# A helical minibinder against a Puniceibacterium antarcticum metallo-endopeptidase domain

The binder covered a largely hydrophobic surface of helices, neighbouring strands and loops on a lysine-specific metallo-endopeptidase domain-containing protein from Puniceibacterium antarcticum. All structures and outcomes described here were computed, and none came from a binding experiment.

Target sequence, possibly a single domain of the protein: MDEETGVISQNWLHGVFLDVKSFFVPGTGFDTGRELVNRVVSDTQKTTISFEAGQAGADRADPSVNWMATKGDATVAYDPAFTPSLPEFNPATGKVNDVAVDPGIAIGHELIHATHIMAGQISGLSPVNYTGVDGTPHRAKFDEEARTVGVGGSPRADDITENDLRRQNGIDLRNNYSDYAVP

Starting 71-residue minibinder: MNIPKQDVKLLKELVKEFREEFPDVNSVEFYSVIVFQIVGYYAKEFNLSAEDAEDLYNELMEVVKEELAKR

In silico complex, binder last:
């Protein structure tokens, strides 16, 4: 709440901290970001987050684990300076535009994969057809990616998706994952 | 001119507030997610290289760890 005009508007860095707080502080409704991080940190399996230049990805800590069937520890390799442009659906115009990803959404996407890995419930590593938010056809290389974005694939009942995080934070939905043209 | 150091107090205040509000998830791992997000906003605004972003992440995580060690 802004009682004096000078408290928030004069310090960009203070504004960053308010944006981070709003992602995690309980507000007027369901707090999807807080719940996602709670799932990650409270699981009996462990997620290790490490810095890796130019990368964003989640993987099994032990490659011998069948991550579609067996619980296991996860790793997230992440570069917070890596902010690729992703297709966002603008509901006011009905258009899809490439927009640099919000840093909270970017790490959230990888944490969602980590929760699937820890549960031993990674969805299949095969292509899937789906309909984007704008109603157009798309194809993802991996079912797991469409599931994680929240646009298709094989969702499970208690999934948190990237588009849930976007919705909670007032960020336009991701229309689609990267298109996969090969068979 | 080091913006992260100027706002160390804000990070400490955030940790204190979140320790009270989220006592069941108040771990180094929880704050690692928060610090990654903060560093992401800094990197975007100031066009940090991956090396500079990693240095900032490690510096801010030391502030978090120091704060969590207090009672």
């Amino acid at each position: 709440m802004d009682e004096e005009t000078g408290v928030i508007s004069q310090n960009w860095l203070h504004g960053v901290f308010l944006d981070v707080k709003s992602f995690f502080v309980p507000g007027t409704g369901f707090d999807t970001g807080r719940e996602l991080v709670n799932r990650v940190v409270s699981d009996t399996q462990k997620t290790t987050i490490s810095f890796e230049a130019g990368q964003a990805g989640a993987d099994r800590a032990d490659p011998s684990v069948n991550w579609m069937a067996t619980k296991g520890d996860a790793t997230v390799a992440y570069d917070p300076a890596f902010t690729p442009s992703l297709p966002e659906f603008n509901p006011a115009t009905g258009k899809v535009n490439d927009v640099a990803v919000d840093p909270g959404i970017a790490i959230g996407h990888e944490l969602i994969h980590a929760t699937h890995i820890m549960a031993g419930q990674i969805s299949g590593l095969s292509p899937v057809n789906y309909t984007g938010v704008d109603g157009t056809p798309h194809r993802a290389k991996f079912d797991e990616e469409a599931r994680t974005v929240g646009v298709g694939g094989s969702p499970r009942a208690d999934d948190i998706t990237e588009n849930d995080l976007r919705r909670q934070n007032g960020i336009d939905l991701r229309n689609n994952y990267s298109d996969y043209a090969v068979p | 001119m080091n913006i992260p150091k100027q706002d160390v107090k804000l990070l400490k205040e955030l940790v204190k507030e979140f320790r009270e509000e989220f006592p069941d998830v108040n771990s180094v791992e929880f704050y690692s997610v928060i610090v990654f997000q903060i560093v992401g906003y800094y990197a975007k605004e100031f066009n940090l290289s991956a090396e500079d972003a990693e240095d900032l992440y490690n510096e801010l995580m030391e502030v978090v760890k120091e704060e969590l060690a207090k009672r």

The binder's first helix lay against target Leu13, Phe17 and Lys21. Its second helix crossed the middle of the site, from target Phe24 and Val37 to Pro80 and Trp12, and its third met target Phe51. Each variant was made from the best design so far, the incumbent, and compared with it. All substitutions were in the binder.

## The central helix and its flanks

The first variant, E29V/F36M, was superior to the starting design by the score. At the start of the second helix, binder Glu29 had only grazed target Val41, whereas valine packed against it. Binder Met36 kept the phenylalanine's contacts with target Phe51, Tyr78, Pro80 and Ile107, while target Ile49 was now met by binder Ser32. Binder Asp24 also gained a salt bridge to target Arg34. Removing a charge beside a nonpolar residue may have helped, as may methionine's flexibility, but the two were not separated. This variant became the incumbent.

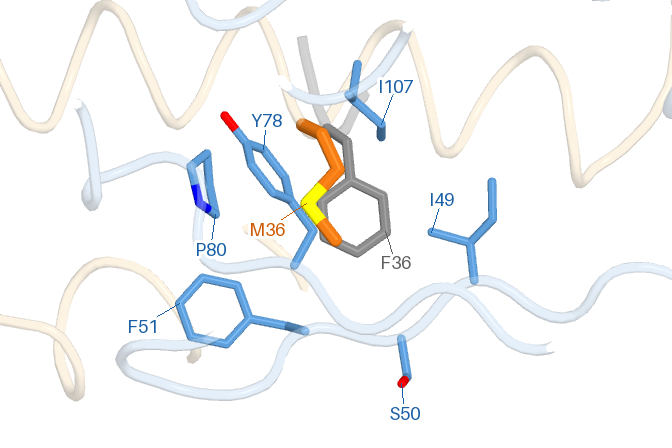
F36M among target Ile49, Phe51, Tyr78, Pro80 and Ile107, with the old side chain in gray, the new in orange and target residues in blue. In every panel, a dashed line is a polar contact in that particular model; the description keeps to bonds found in a majority of the models.

S27Y was inferior by the score and was dropped. In the loop before the second helix, serine and tyrosine both packed on target Val41, so the ring found no new partner. The Asp24 salt bridge and the Ser32 contact disappeared while others formed along the binder's second helix, suggesting that the added bulk shifted the fit.

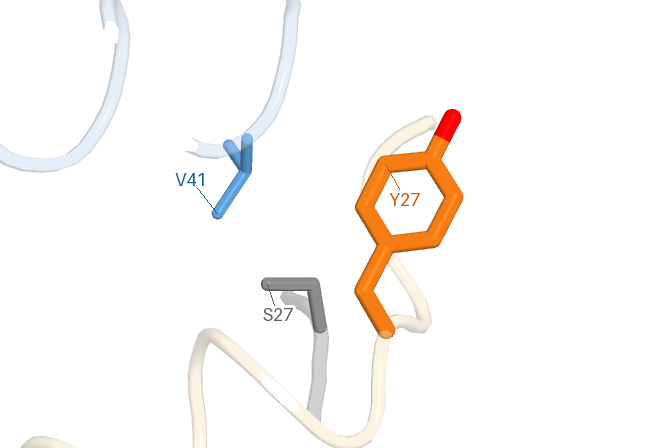
S27Y beside target Val41.

A50V left the score about level, and the incumbent stayed. Binder Ala50, in the third helix, had lightly brushed target Phe51, Ala53 and Asp79. Valine packed against the first two, but this extra nonpolar contact brought no evident benefit.

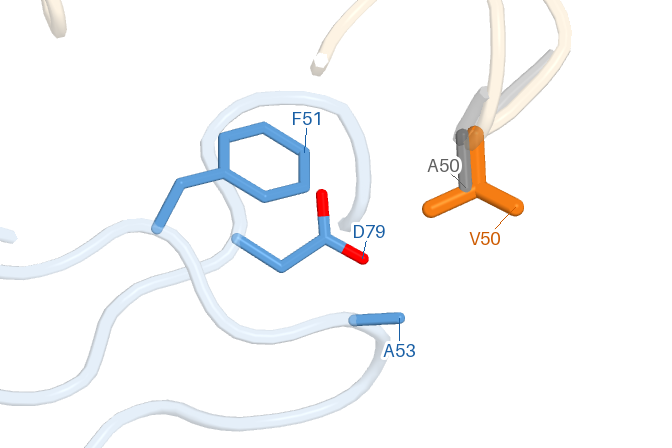
A50V near target Phe51, Ala53 and Asp79.

By the score, L10F/D24N was inferior, and neither substitution was kept. In the first helix, binder Phe10 retained leucine's contact with target Phe17 and added His14. In the following loop, uncharged Asn24 lost the salt bridge to target Arg34 and made no steady contact. Binder Phe30 also left target Phe24. Either the larger ring or the lost charge could have been responsible.

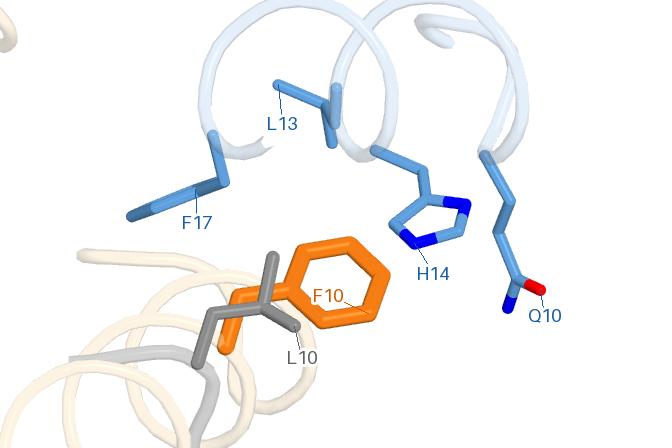
L10F with target Leu13, His14 and Phe17.

E54K proved superior by the score and was carried forward. Both glutamate and lysine at this third-helix position packed on target Phe51. Elsewhere, binder Val33 gained target Leu111, while binder Gln6, Ser27 and Ser32 lost contacts. Lysine's longer hydrocarbon stem may have suited the aromatic ring, and its positive charge an acidic target, although no new salt bridge appeared.

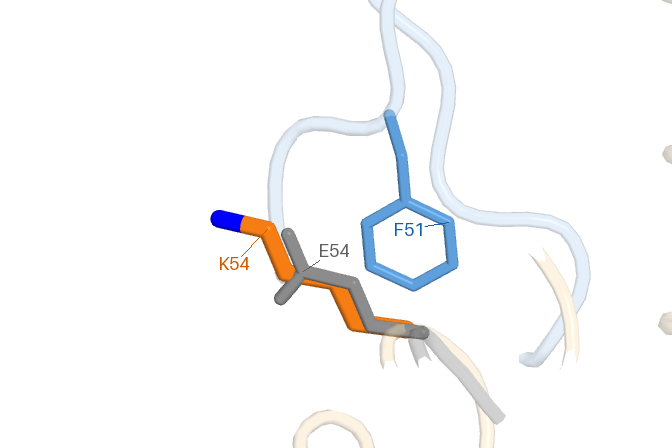
E54K against target Phe51.

## The middle of the site and the adjoining loops

V39A/A50V was far inferior by the score and was discarded. Binder position 39, in the second helix, still touched target Pro80, but with a smaller side chain, and Val50 again packed on target Phe51 and Ala53. Binder Val25 lost target Val37, and binder Val33 lost target Ile107. Because A50V had been neutral on the previous incumbent, thinner packing over Pro80 was the likelier cause, although V39A was never tested alone.

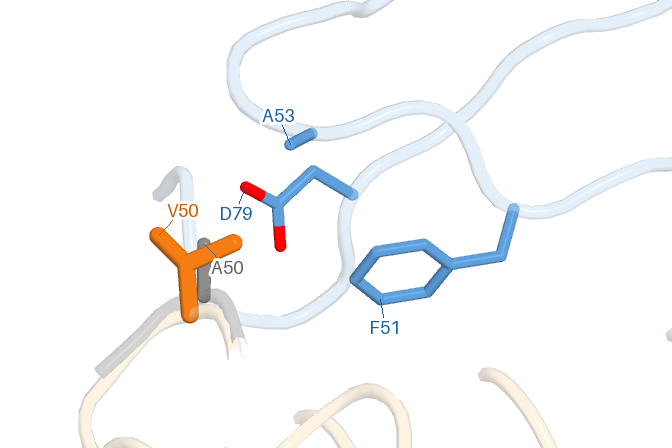
A50V, from the V39A/A50V variant, near target Phe51, Ala53 and Asp79.

With Q37M, the score was essentially unchanged, so the substitution was not adopted. Binder Gln37, midway along the second helix, had packed on target Gly104, and methionine also reached Val20, Phe23 and Phe24. A nonpolar side chain appeared well matched to these neighbours, and the contacts did not explain why it gave no advantage.

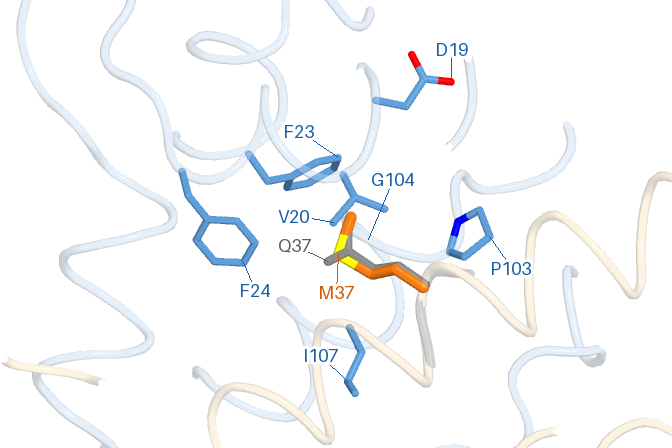
Q37M among target Val20, Phe23, Phe24 and Gly104.

The variant S27W/M36L was far inferior by the score and was set aside. Binder Ser27 had skimmed target Val41, but tryptophan found no steady partner, and nearby binder Val25 lost target Val37 and Asn38. Binder Leu36 kept target Tyr78, Pro80 and Ile107 but no longer reached Phe51. An oversized loop residue, as suspected for S27Y, and leucine's shorter, branched shape were both plausible causes.

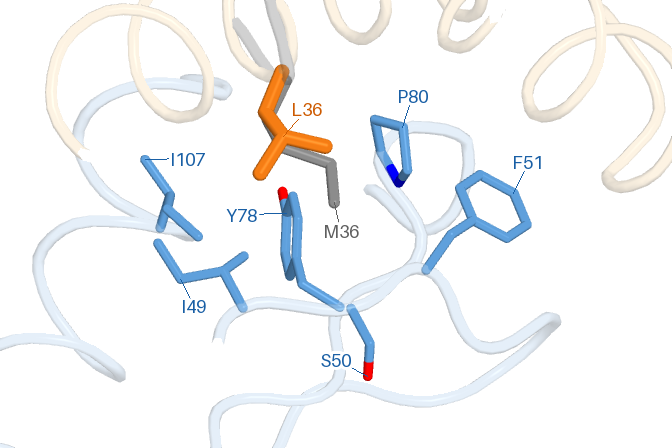
M36L with target Phe51, Tyr78, Pro80 and Ile107.

M36K/L48D was far inferior by the score, and the incumbent was retained. The variant could not be placed reliably on the target, so its contacts were unknown. Binder Met36 had occupied the pocket of target Phe51, Tyr78, Pro80 and Ile107, where burying a lysine charge would be expected to cost heavily. Binder Leu48, in the loop before the third helix, had made only glancing contact with target Ala81, but aspartate there might have disturbed the binder's own packing.

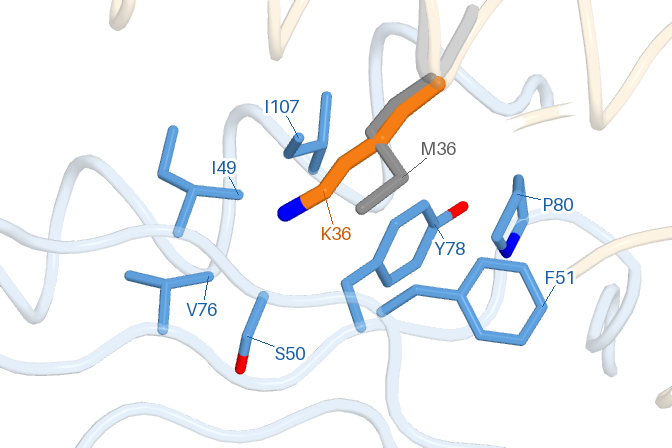
M36K, laid onto the earlier design's pose, among target Phe51, Tyr78, Pro80 and Ile107.

## The ends of the second helix and the edges of the site

For F30W/F46Q, the result was inferior by the score, and the pair was rejected. Near the start of the second helix, binder Trp30 kept target Phe24 and Val37 and added Val41, while binder Val25 lost target Val37 and Asn38. At the far end, binder Phe46 had packed on target Met1 and Trp12, whereas glutamine held neither. Crowding at one end or the loss of aromatic packing at the other could have explained the decline.

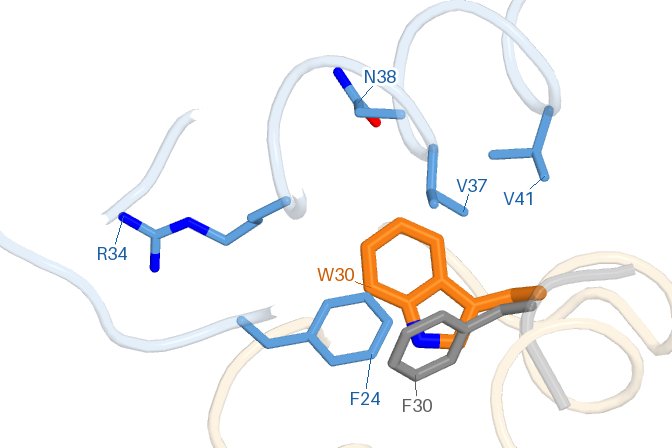
F30W near target Phe24, Val37, Asn38 and Val41.

D24E/A50S was superior by the score and became the incumbent. Binder Glu24 gave up aspartate's salt bridge and only skirted target Arg34, Asn38 and Val41, so that bridge was evidently dispensable. Binder Ser50 turned alanine's faint contacts into packing on target Ala53 and a hydrogen bond to target Asp79. Binder Ser32 also regained target Ile49. A small hydroxyl donor beside a carboxylate offered a plausible explanation, though neither substitution was isolated.

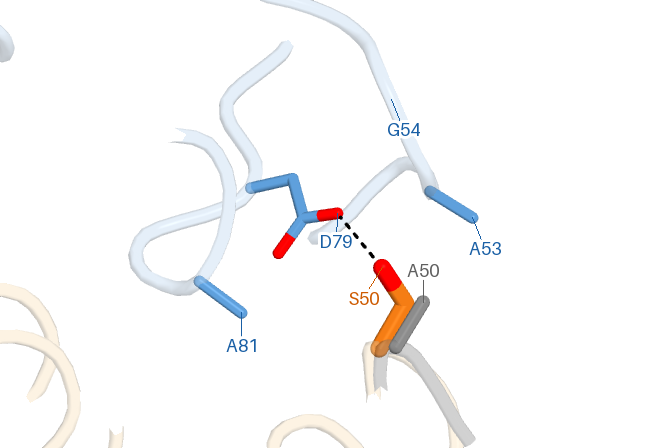
A50S with target Ala53 and Asp79.

S32K/Q37M was comparable to the incumbent by the score and was not taken forward. Binder Lys32, in the second helix, kept serine's packing on target Ile49 and added a hydrogen bond to its backbone. Binder Met37 again extended from target Gly104 to Val20, Phe23 and Phe24. Since Q37M alone had been neutral, the new hydrogen bond probably added little, perhaps because water could serve equally well at a strand edge.

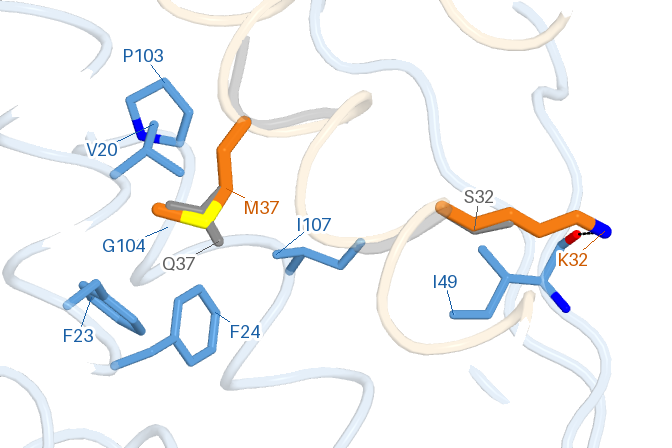
Q37M and S32K with target Val20, Phe23, Phe24, Ile49 and Gly104.

I3V made no appreciable difference to the score, and isoleucine was kept. Neither side chain at this first-helix position held a steady target contact. Binder Phe22 gained target Pro26 and binder Tyr41 lost target Asp19, but these distant shifts had no apparent net effect.

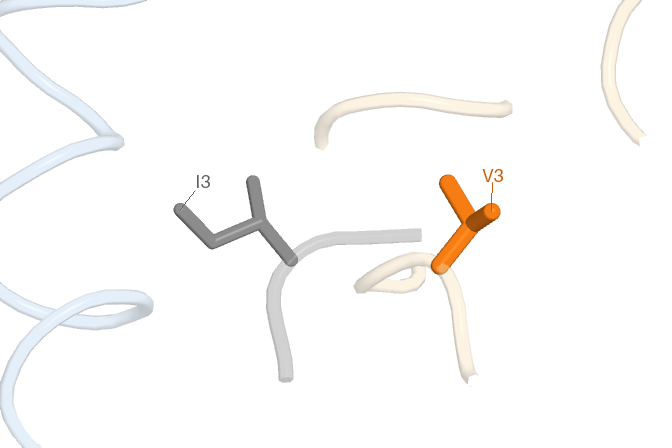
I3V, with the old binder laid onto the new pose and no target residue close enough to be drawn.

Relative to the incumbent, K44E/F46R was inferior by the score, and it was abandoned. Late in the second helix, binder Lys44 had lain loosely against target Thr83 and the stretch from Ala100 to Pro103, while Phe46 had packed on target Trp12. Neither replacement kept a steady contact. Glutamate may have been repelled by target Asp102, and removal of the Phe46 ring again accompanied a decline, though again alongside another substitution.

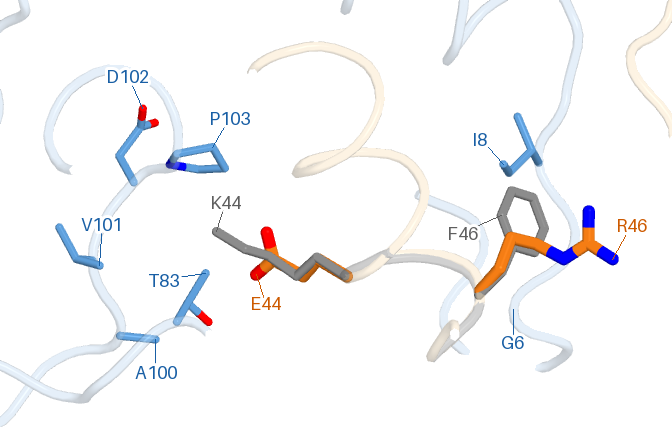
F46R and K44E, with target Thr83, Ala100, Val101, Asp102 and Pro103.

## Around target Phe51 and Pro80

A53L was far inferior by the score, so alanine remained. Both side chains at this third-helix position packed on target Phe51. With leucine, however, binder Ser50 lost its packing on target Ala53, and binder Tyr41 lost its packing on target Asp19 and Asp102. The larger residue probably wedged the helix away from a surface that left room for little more than a methyl group.

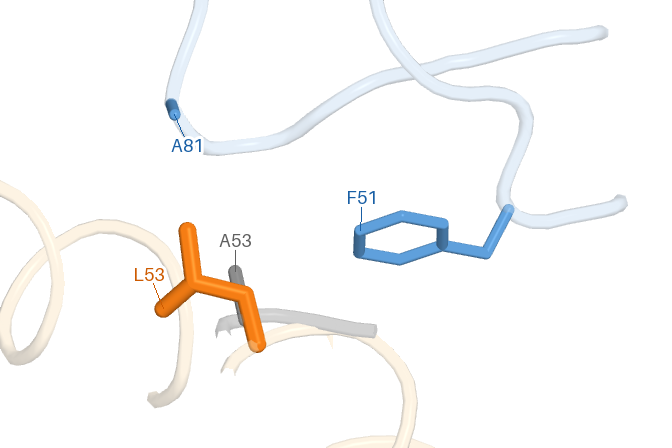
A53L beside target Phe51 and Ala81.

The score rated G40S inferior, and it was not retained. Binder Gly40, in the second helix, had only just touched target Pro80 and Pro103. Serine packed on both and formed a hydrogen bond to the Pro80 backbone, but neighbouring binder Tyr41 lost its packing on target Asp102. Even a small side chain may have kept the helix from settling closely against the prolines.

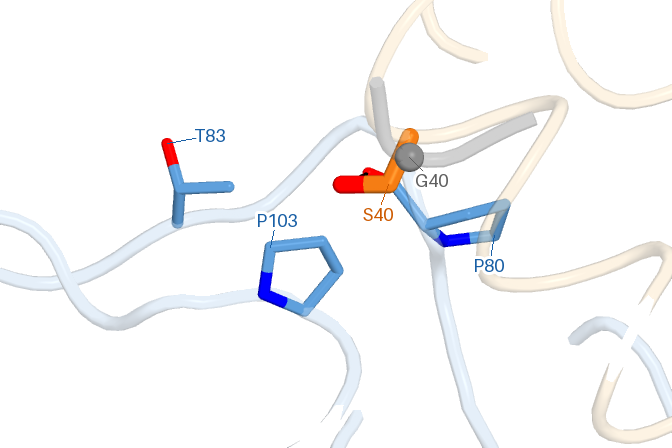
G40S near target Pro80, Thr83 and Pro103.

## The interface as a whole

The best design carried D24E/E29V/F36M/A50S/E54K. It was far superior to the starting design by the score, and its interface was predicted with confidence.

Final sequence: MNIPKQDVKLLKELVKEFREEFPEVNSVVFYSVIVMQIVGYYAKEFNLSSEDAKDLYNELMEVVKEELAKR

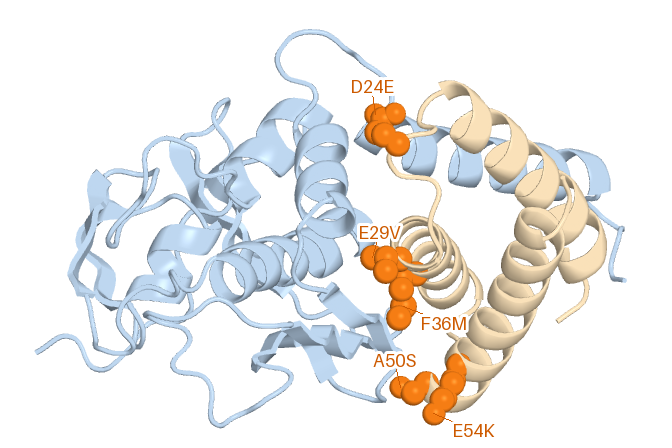
The final complex, with the target in pale blue, the binder in pale orange and the side chains that differ from the start as orange spheres.

The predictions favored a mostly nonpolar face centred on the binder's second helix. Binder Met36 filled the pocket of target Phe51, Tyr78, Pro80 and Ile107. Binder Val29 covered target Val41, Phe30 met target Phe24 and Val37, Val39 rested on target Pro80, and Phe46 lay on target Trp12. Binder Tyr41, never substituted, packed on target Val16, Val20 and Pro103 and hydrogen-bonded to Asp102. Binder Leu10, Leu14 and Phe18 covered target Phe17, Lys21 and Phe24, with a salt bridge from binder Glu17 to that lysine.

The clearest preferences, from single substitutions, were for glycine over serine at binder position 40, alanine over leucine at 53, serine over tyrosine at 27, and lysine over glutamate at 54. Paired substitutions more tentatively favored methionine at 36 and a small hydrogen-bond donor at 50, facing target Asp79. They also argued against a charge at 36, a smaller residue at 39, an acid at 44 and a polar residue at 46. Added contacts at binder positions 32 and 37 brought no gain, suggesting that predicted binding depended more on a close overall fit than on extra side-chain reach.